# A nanobody against a VOC family protein, swap by swap

We began with a nanobody whose CDR3, CDR2 and framework rested on a VOC family protein from the Terrabacteria group. All structures and binding outcomes here were computed, not measured.

Target: MLNHNRVSAVLVSTDLERSQTFYTDKVGLTLSPETIKNHLVFEAGDGTSLLIYGRPAGNKADHTQVRFWSNDIEKDVAALAASGVEFEEYDTDTFKTVDHIVTTAGIGRSAWFKDPDGNTIAVFQPE

Starting nanobody: EVQLVESGGGLVQAGGSLRLSCAASGRGFRDLIMGWFRQAPGKERTFVARIFIISGSTYYADSVKGRFTISRDNAKNTVYLQMNSLKPEDTAIYYCAAFYSDDDLMVWKYWGQGTQVTVSS

A model of the two together, with the target as the first chain:
């Protein structure tokens, strides 16, 4: 049973130096001493981690692969934007981004961005 | 794609009750999150309540807590809004909305055409 075990997210990259720069400098994660050749390990909140390893085929996914939980999404989004993160923007008949944020009433508020390999990352504040 | 059809709207006196229904047709009723929104004349559409179909988990806007109950009937692919202790400020067009739990964006994507609720004083 894994219900008390922590989880790590795992992503792929075709250029680990580029990925390291993005996640340390723009996202603000700390590179872990557990990093080894071809495997970046980033420390996140509450002892969680993000692993990124190199693969020639790269990212094949177009869905949200990582979600960061937020206690103040406006503050976190503004900080990410100021560091150079470009957010996905939506303006449809049924929903749109306002200051990078989509509000899903009864669920929460979300913002999305892509890393350099096209991995989709979300910031989410539940209601 | 899911299609949503609301029914059960009408005229009711303050203090009265109505039950709205939203029939869902199309794929995967169990995979839906469904909800109710309302739009008063000249106002923006506002959230009322939502339910996760598979778990039954509910959430309500503060303005309706204790008066409204959202529920599901899996056999009929239908969600209900039981509205009790109705007030004139509950007067609005009520919209059913949904999205699939496997939708990457988790945003209210599918909408019904609406049903009018009028609460007379």
């Amino acid at each position: 049973m894994l219900n008390h075990n922590r989880v790590s997210a795992v992503l792929v990259s075709t250029d680990l130096e580029r990925s390291q720069t993005f996640y340390t400098d723009k996202v603000g994660l700390t590179l872990s001493p557990e990093t080894i050749k071809n495997h970046l390990v980033f420390e996140a909140g509450d002892g969680t981690s993000l692993l990124i390893y190199g693969r020639p085929a790269g990212n094949k996914a177009d869905h949200t692969q990582v979600r960061f939980w937020s206690n103040d999404i406006e503050k976190d989004v503004a900080a990410l934007a100021a560091s150079g993160v470009e957010f996905e923007e939506y303006d449809t008949d049924t929903f749109k981004t306002v200051d990078h944020i989509v509000t899903t009433a009864g669920i929460g508020r979300s913002a999305w961005f892509k890393d350099p390999d096209g991995n989709t990352i979300a910031v989410f504040q539940p209601e | 794609e899911v299609q949503l059809v609301e029914s059960g709207g009408g005229l009711v006196q303050a203090g009265g009750s109505l039950r709205l229904s939203c029939a869902a047709s199309g794929r995967g009723f169990r995979d839906l999150i469904m909800g109710w929104f309302r739009q008063a004349p000249g106002k923006e559409r506002t959230f009322v309540a939502r339910i996760f179909i598979i778990s039954g988990s509910t959430y309500y806007a503060d303005s309706v807590k204790g008066r409204f109950t959202i529920s599901r009937d899996n056999a009929k692919n239908t969600v209900y809004l039981q509205m009790n202790s109705l007030k004139p400020e509950d007067t609005a067009i009520y919209y059913c909305a949904a999205f699939y739990s496997d939708d990457d964006l988790m945003v209210w994507k599918y909408w019904g055409q609406g049903t009018q609720v009028t609460v007379s004083s």

Numbering runs sequentially along each chain, without an antibody scheme. The binder's Phe37, Phe47, Arg50, Phe52 and Tyr59 gathered around the target's Ala105–Gly106–Ile107 stretch. In CDR3, Leu105 lay against the target's aromatic Tyr90, Phe95 and Trp112.

## R50K and W108F

This pair appeared detrimental to predicted binding, and the variant had no reliable pose. Arg50 in CDR2 and Trp108 in CDR3 had hydrogen-bonded to the target backbone at Gly106 and Ala105, respectively. Lysine is less versatile at such bonding and phenylalanine's ring cannot donate, so either swap could have been responsible.

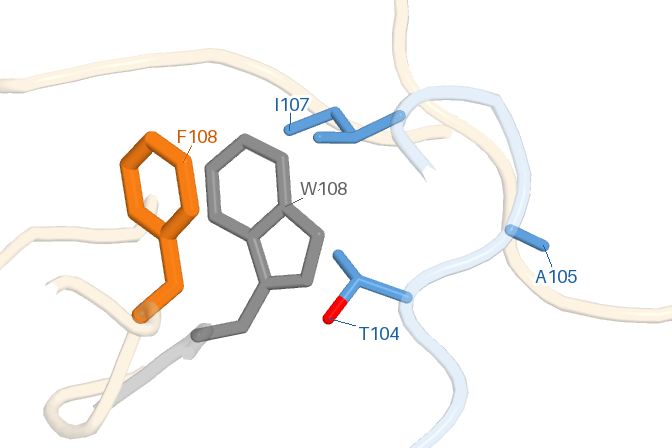
W108F near target Thr104, Ala105 and Ile107, with the old side chain gray, the new one orange and target residues blue. Only one of the repeated predictions is pictured each time, with dashes for its possible hydrogen bonds; the text goes by what most predictions agree on, which may be fewer bonds.

## D104K and L105P

Benchmarked against the running best, still the starting design, this CDR3 variant ranked higher for predicted binding and replaced it. Asp104 had hydrogen-bonded to target Thr64. Lys104 instead formed a salt bridge with Glu88 and leaned on Trp112, despite the target's positive Lys114 nearby. Pro105 kept leucine's aromatic neighbors. Charge pairing and a stiffer loop were both plausible contributors.

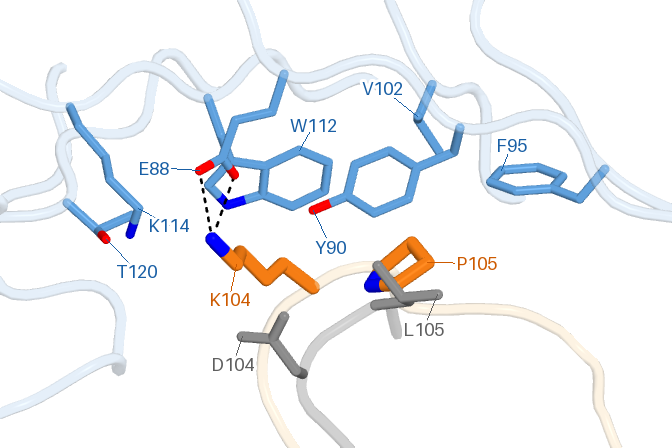
D104K and L105P near target Glu88, Tyr90 and Trp112, with the old binder laid onto the new pose.

## K104H and W108Q

These CDR3 swaps were predicted to reduce affinity sharply from the running best, and no dependable pose emerged. Shorter, mostly neutral histidine probably could not sustain the bridge to target Glu88, while glutamine removed the indole that had bonded to Ala105.

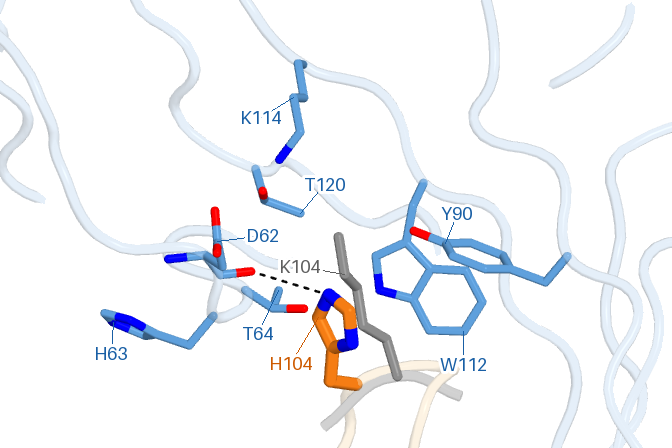
K104H near target Thr64, Tyr90 and Trp112.

## F52Y

In the F52Y variant, the modelled bond with the target was stronger than in the running best, so we carried it forward. Both CDR2 rings touched target Ile107, and the added hydroxyl showed no hydrogen bond to the target. The benefit may have been indirect: binder Arg50 now touched Ile107, and binder Met106 reached Phe124.

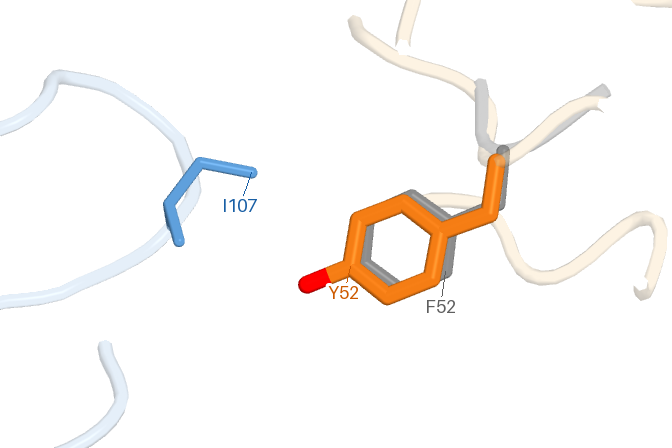
F52Y beside target Ile107.

## Y59S and F99I

Next to the running best, this variant was expected to bind worse. In CDR2, Tyr59 had covered target Gly106 and Glu127; in CDR3, Phe99 had covered Thr104 and Ile107. Both smaller replacements only grazed those partners, suggesting that they left gaps.

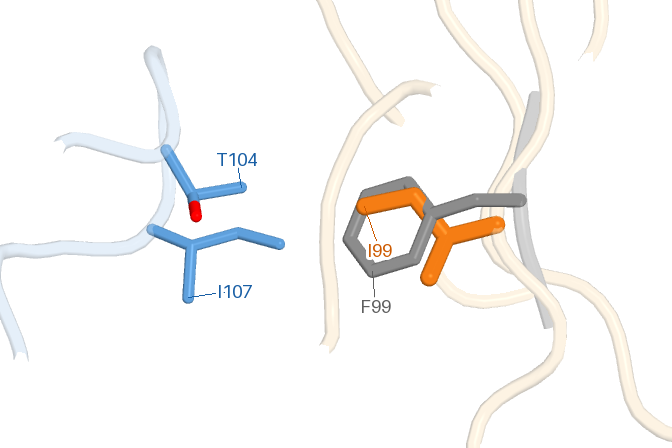
F99I near target Thr104 and Ile107.

## I33V and V107F

Together, these swaps appeared harmful to predicted binding. Shortening Ile33 in CDR1 nearly ended its contact with target Ile107. The larger Phe107 in CDR3 met target Phe95, just as valine had, while neighboring Met106 lost its hold on Ile107 and Phe124. Either swap might have loosened the fit.

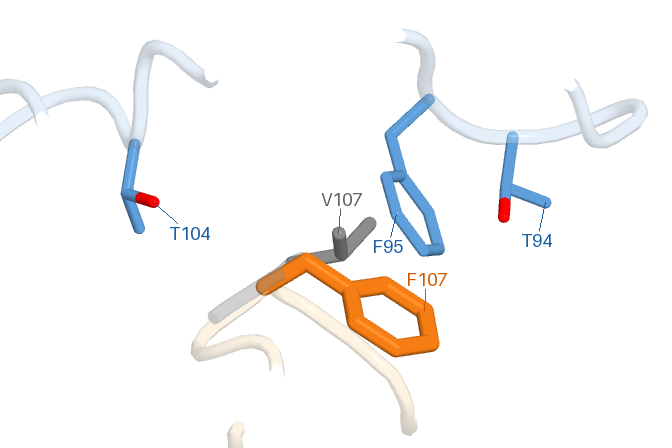
V107F near target Thr94, Phe95 and Thr104.

## Y52H, Y59F and F99H

This variant ranked far below the running best for predicted binding and could not be placed reliably. Polar histidines replaced two rings that had touched the target's hydrophobic Ile107, and Tyr59 lost its hydroxyl near Glu127. We could not separate these effects.

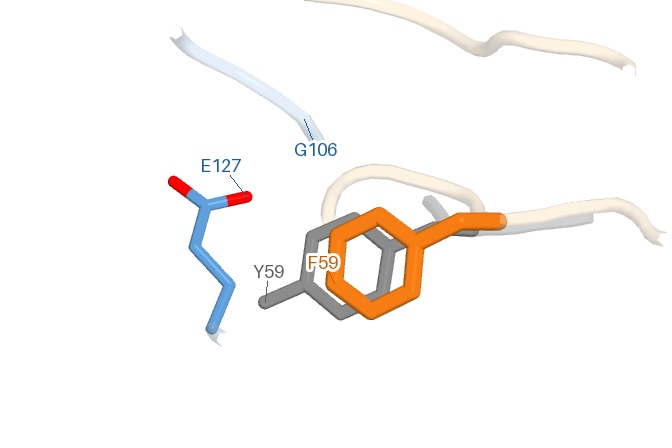
Y59F near target Gly106 and Glu127.

## Y59M, K104N and V107I

Compared with the running best, this trio was predicted to weaken affinity greatly, leaving the pose uncertain. It removed the ring over target Gly106, removed the charge facing Glu88 and added bulk beside Phe95. Any of these might have mattered.

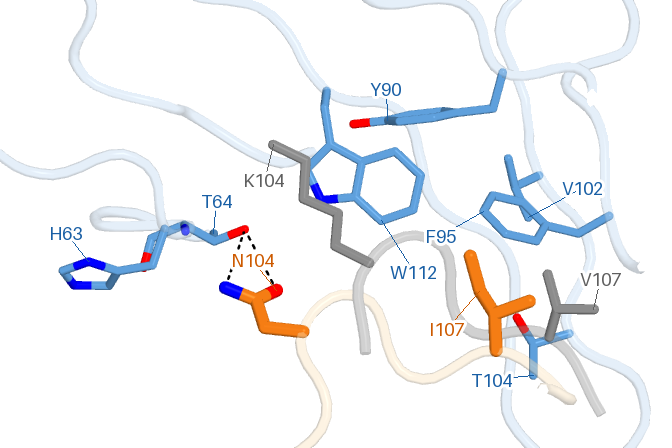
K104N and V107I near target Tyr90, Phe95 and Trp112.

## K104A and W108V

Here the computed bond was much weaker than in the running best, with no trustworthy pose. Alanine cannot form a salt bridge with target Glu88, and valine's side chain cannot hydrogen-bond to Ala105. Two likely CDR3 anchors had gone at once.

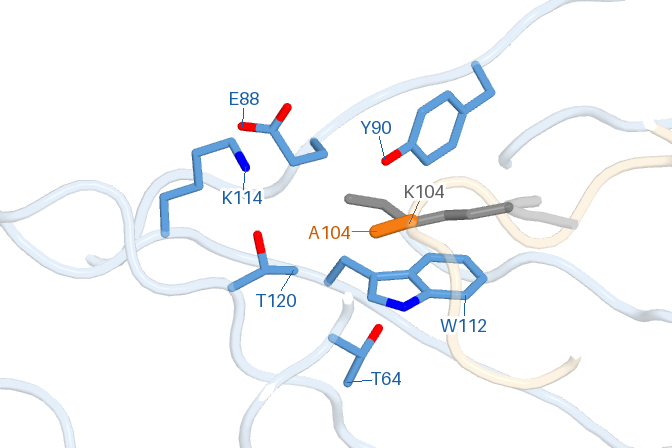
K104A near target Glu88, Tyr90 and Trp112.

## F99M

Next to the running best, F99M was predicted to bind less well. Methionine kept the ring's contacts with target Thr104 and Ile107, although binder Met106 lost Phe124. A flexible chain may have supported CDR3 less well, but the contacts offered little explanation.

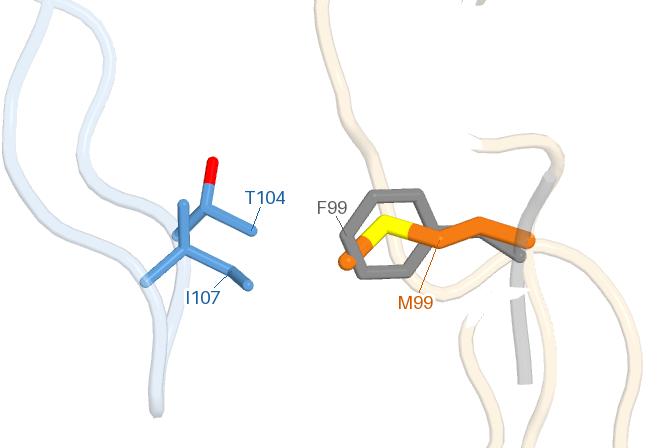
F99M near target Thr104 and Ile107.

## K104Y and P105V

This pair appeared severely detrimental to predicted binding. Tyr104 lacked lysine's bridge to target Glu88 and only brushed Tyr90. Pro105 had nestled among target Tyr90, Phe95, Val102 and Trp112, whereas valine kept just Phe95. Contacts with Ile107 thinned too, suggesting that the disturbance spread beyond the swapped residues.

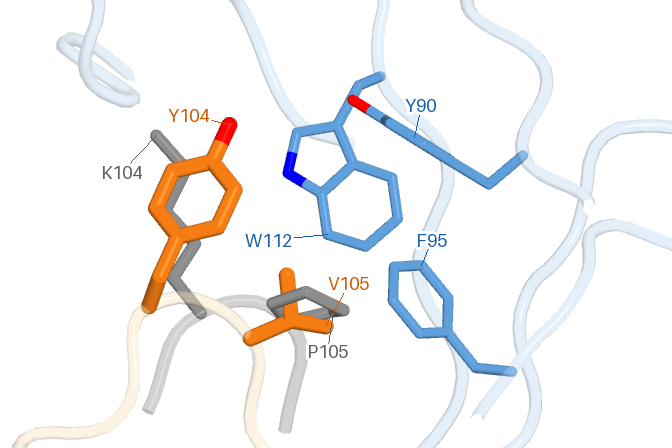
K104Y and P105V near target Tyr90, Phe95 and Trp112, with the old binder laid onto the new pose.

## M106K

The M106K variant ranked below the running best for predicted binding. This CDR3 position kept its backbone hydrogen bond to target Thr104, but lost methionine's packing against Thr104, Ile107 and Phe124. In this setting, a charged tip seemed a poor match for largely nonpolar neighbors.

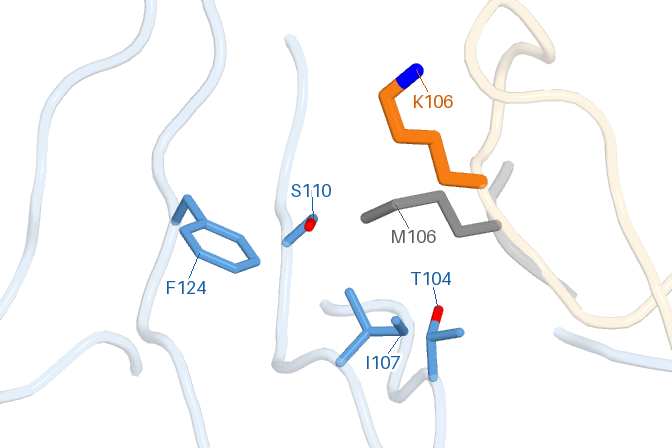
M106K near target Thr104, Ile107 and Phe124.

## I53V, F99L and M106K

This combination was predicted to enhance affinity, and it became the running best. Leu99 kept target Ile107 but gave up Thr104. Lys106 retained the backbone bond and, this time, touched Ile107. Neither residue at CDR2 position 53 made steady target contact, and binder Arg50 and Tyr52 lost Ile107.

So a swap that had hurt alone belonged to an improvement. Perhaps leucine made room for lysine, though the contacts did not explain the gain.

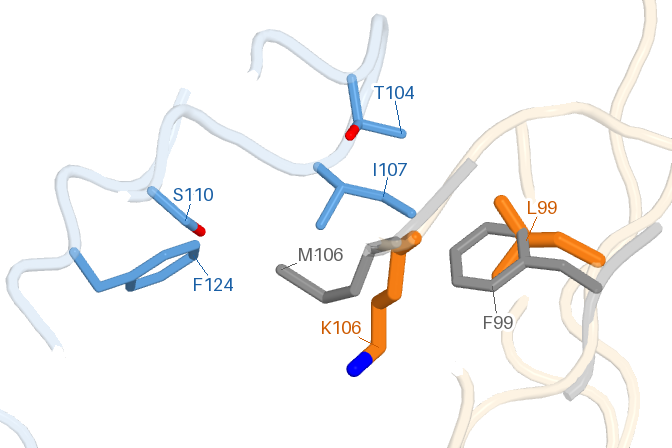
M106K and F99L near target Thr104, Ile107 and Phe124.

## R50L, P105R and V107N

In this variant, the modelled bond was far weaker than in the new running best, and no convincing pose was found. Leucine could not reproduce Arg50's hydrogen bond to target Gly106. Arginine and asparagine brought charge and polarity to the patch around target Tyr90 and Phe95, plausibly another cost.

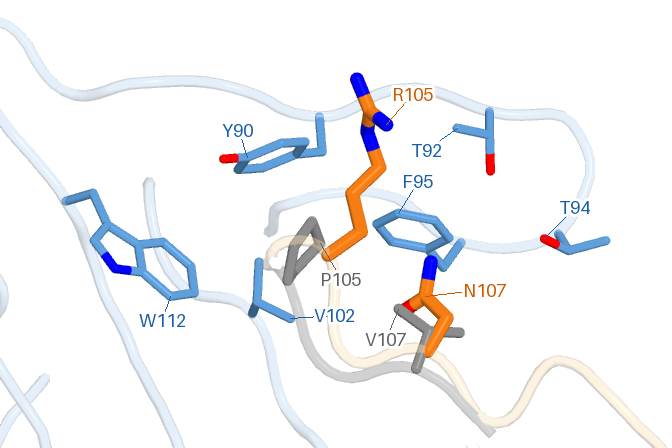
P105R and V107N near target Tyr90, Phe95 and Trp112, with the variant laid onto the earlier design's pose.

## Y59D

Next to the running best, Y59D was expected to bind far worse, and its placement was unresolved. Aspartate removed the ring covering target Gly106 and Glu127, and its negative charge may have repelled that glutamate.

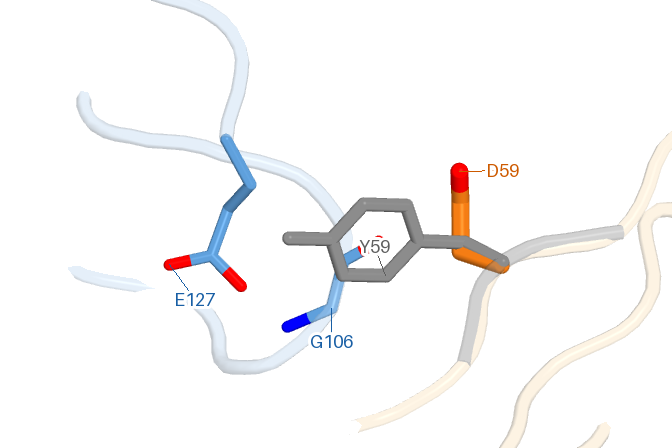
Y59D near target Gly106 and Glu127, with the variant laid onto the earlier design's pose.

## The final design

The best design carried F52Y, I53V, F99L, D104K, L105P and M106K. Its predicted binding was far better than the start's, with a confidently modelled interface.

Final nanobody: EVQLVESGGGLVQAGGSLRLSCAASGRGFRDLIMGWFRQAPGKERTFVARIYVISGSTYYADSVKGRFTISRDNAKNTVYLQMNSLKPEDTAIYYCAALYSDDKPKVWKYWGQGTQVTVSS

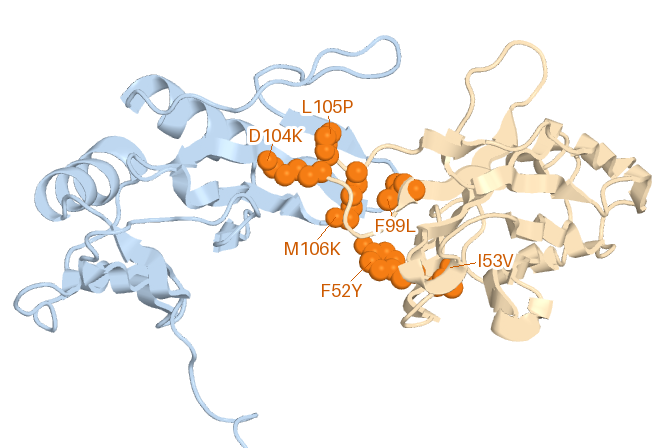
The final complex, with the target pale blue, the binder pale orange and side chains that differ from the start as orange spheres.

## What this target wants

The predictions favored covering the target's Ala105–Ile107 stretch with hydrophobic groups: binder Ile33, Phe37, Phe47, Tyr59 and Leu99. Binder Arg50 and Trp108 donated hydrogen bonds to its backbone. At the neighboring aromatic patch, they favored compact, nonpolar Pro105 and Val107, with Lys104 reaching target Glu88 and, in the final design, hydrogen-bonding to Tyr90.

Tyrosine was preferred to phenylalanine at binder position 52 when tested, while lysine at 106 was favored only alongside Val53 and Leu99. The clearest thing to avoid was an acid at 59. Variants that removed Lys104, replaced Arg50 or Trp108, or put polar groups on the aromatic patch were also disfavored, although those swaps always came with others.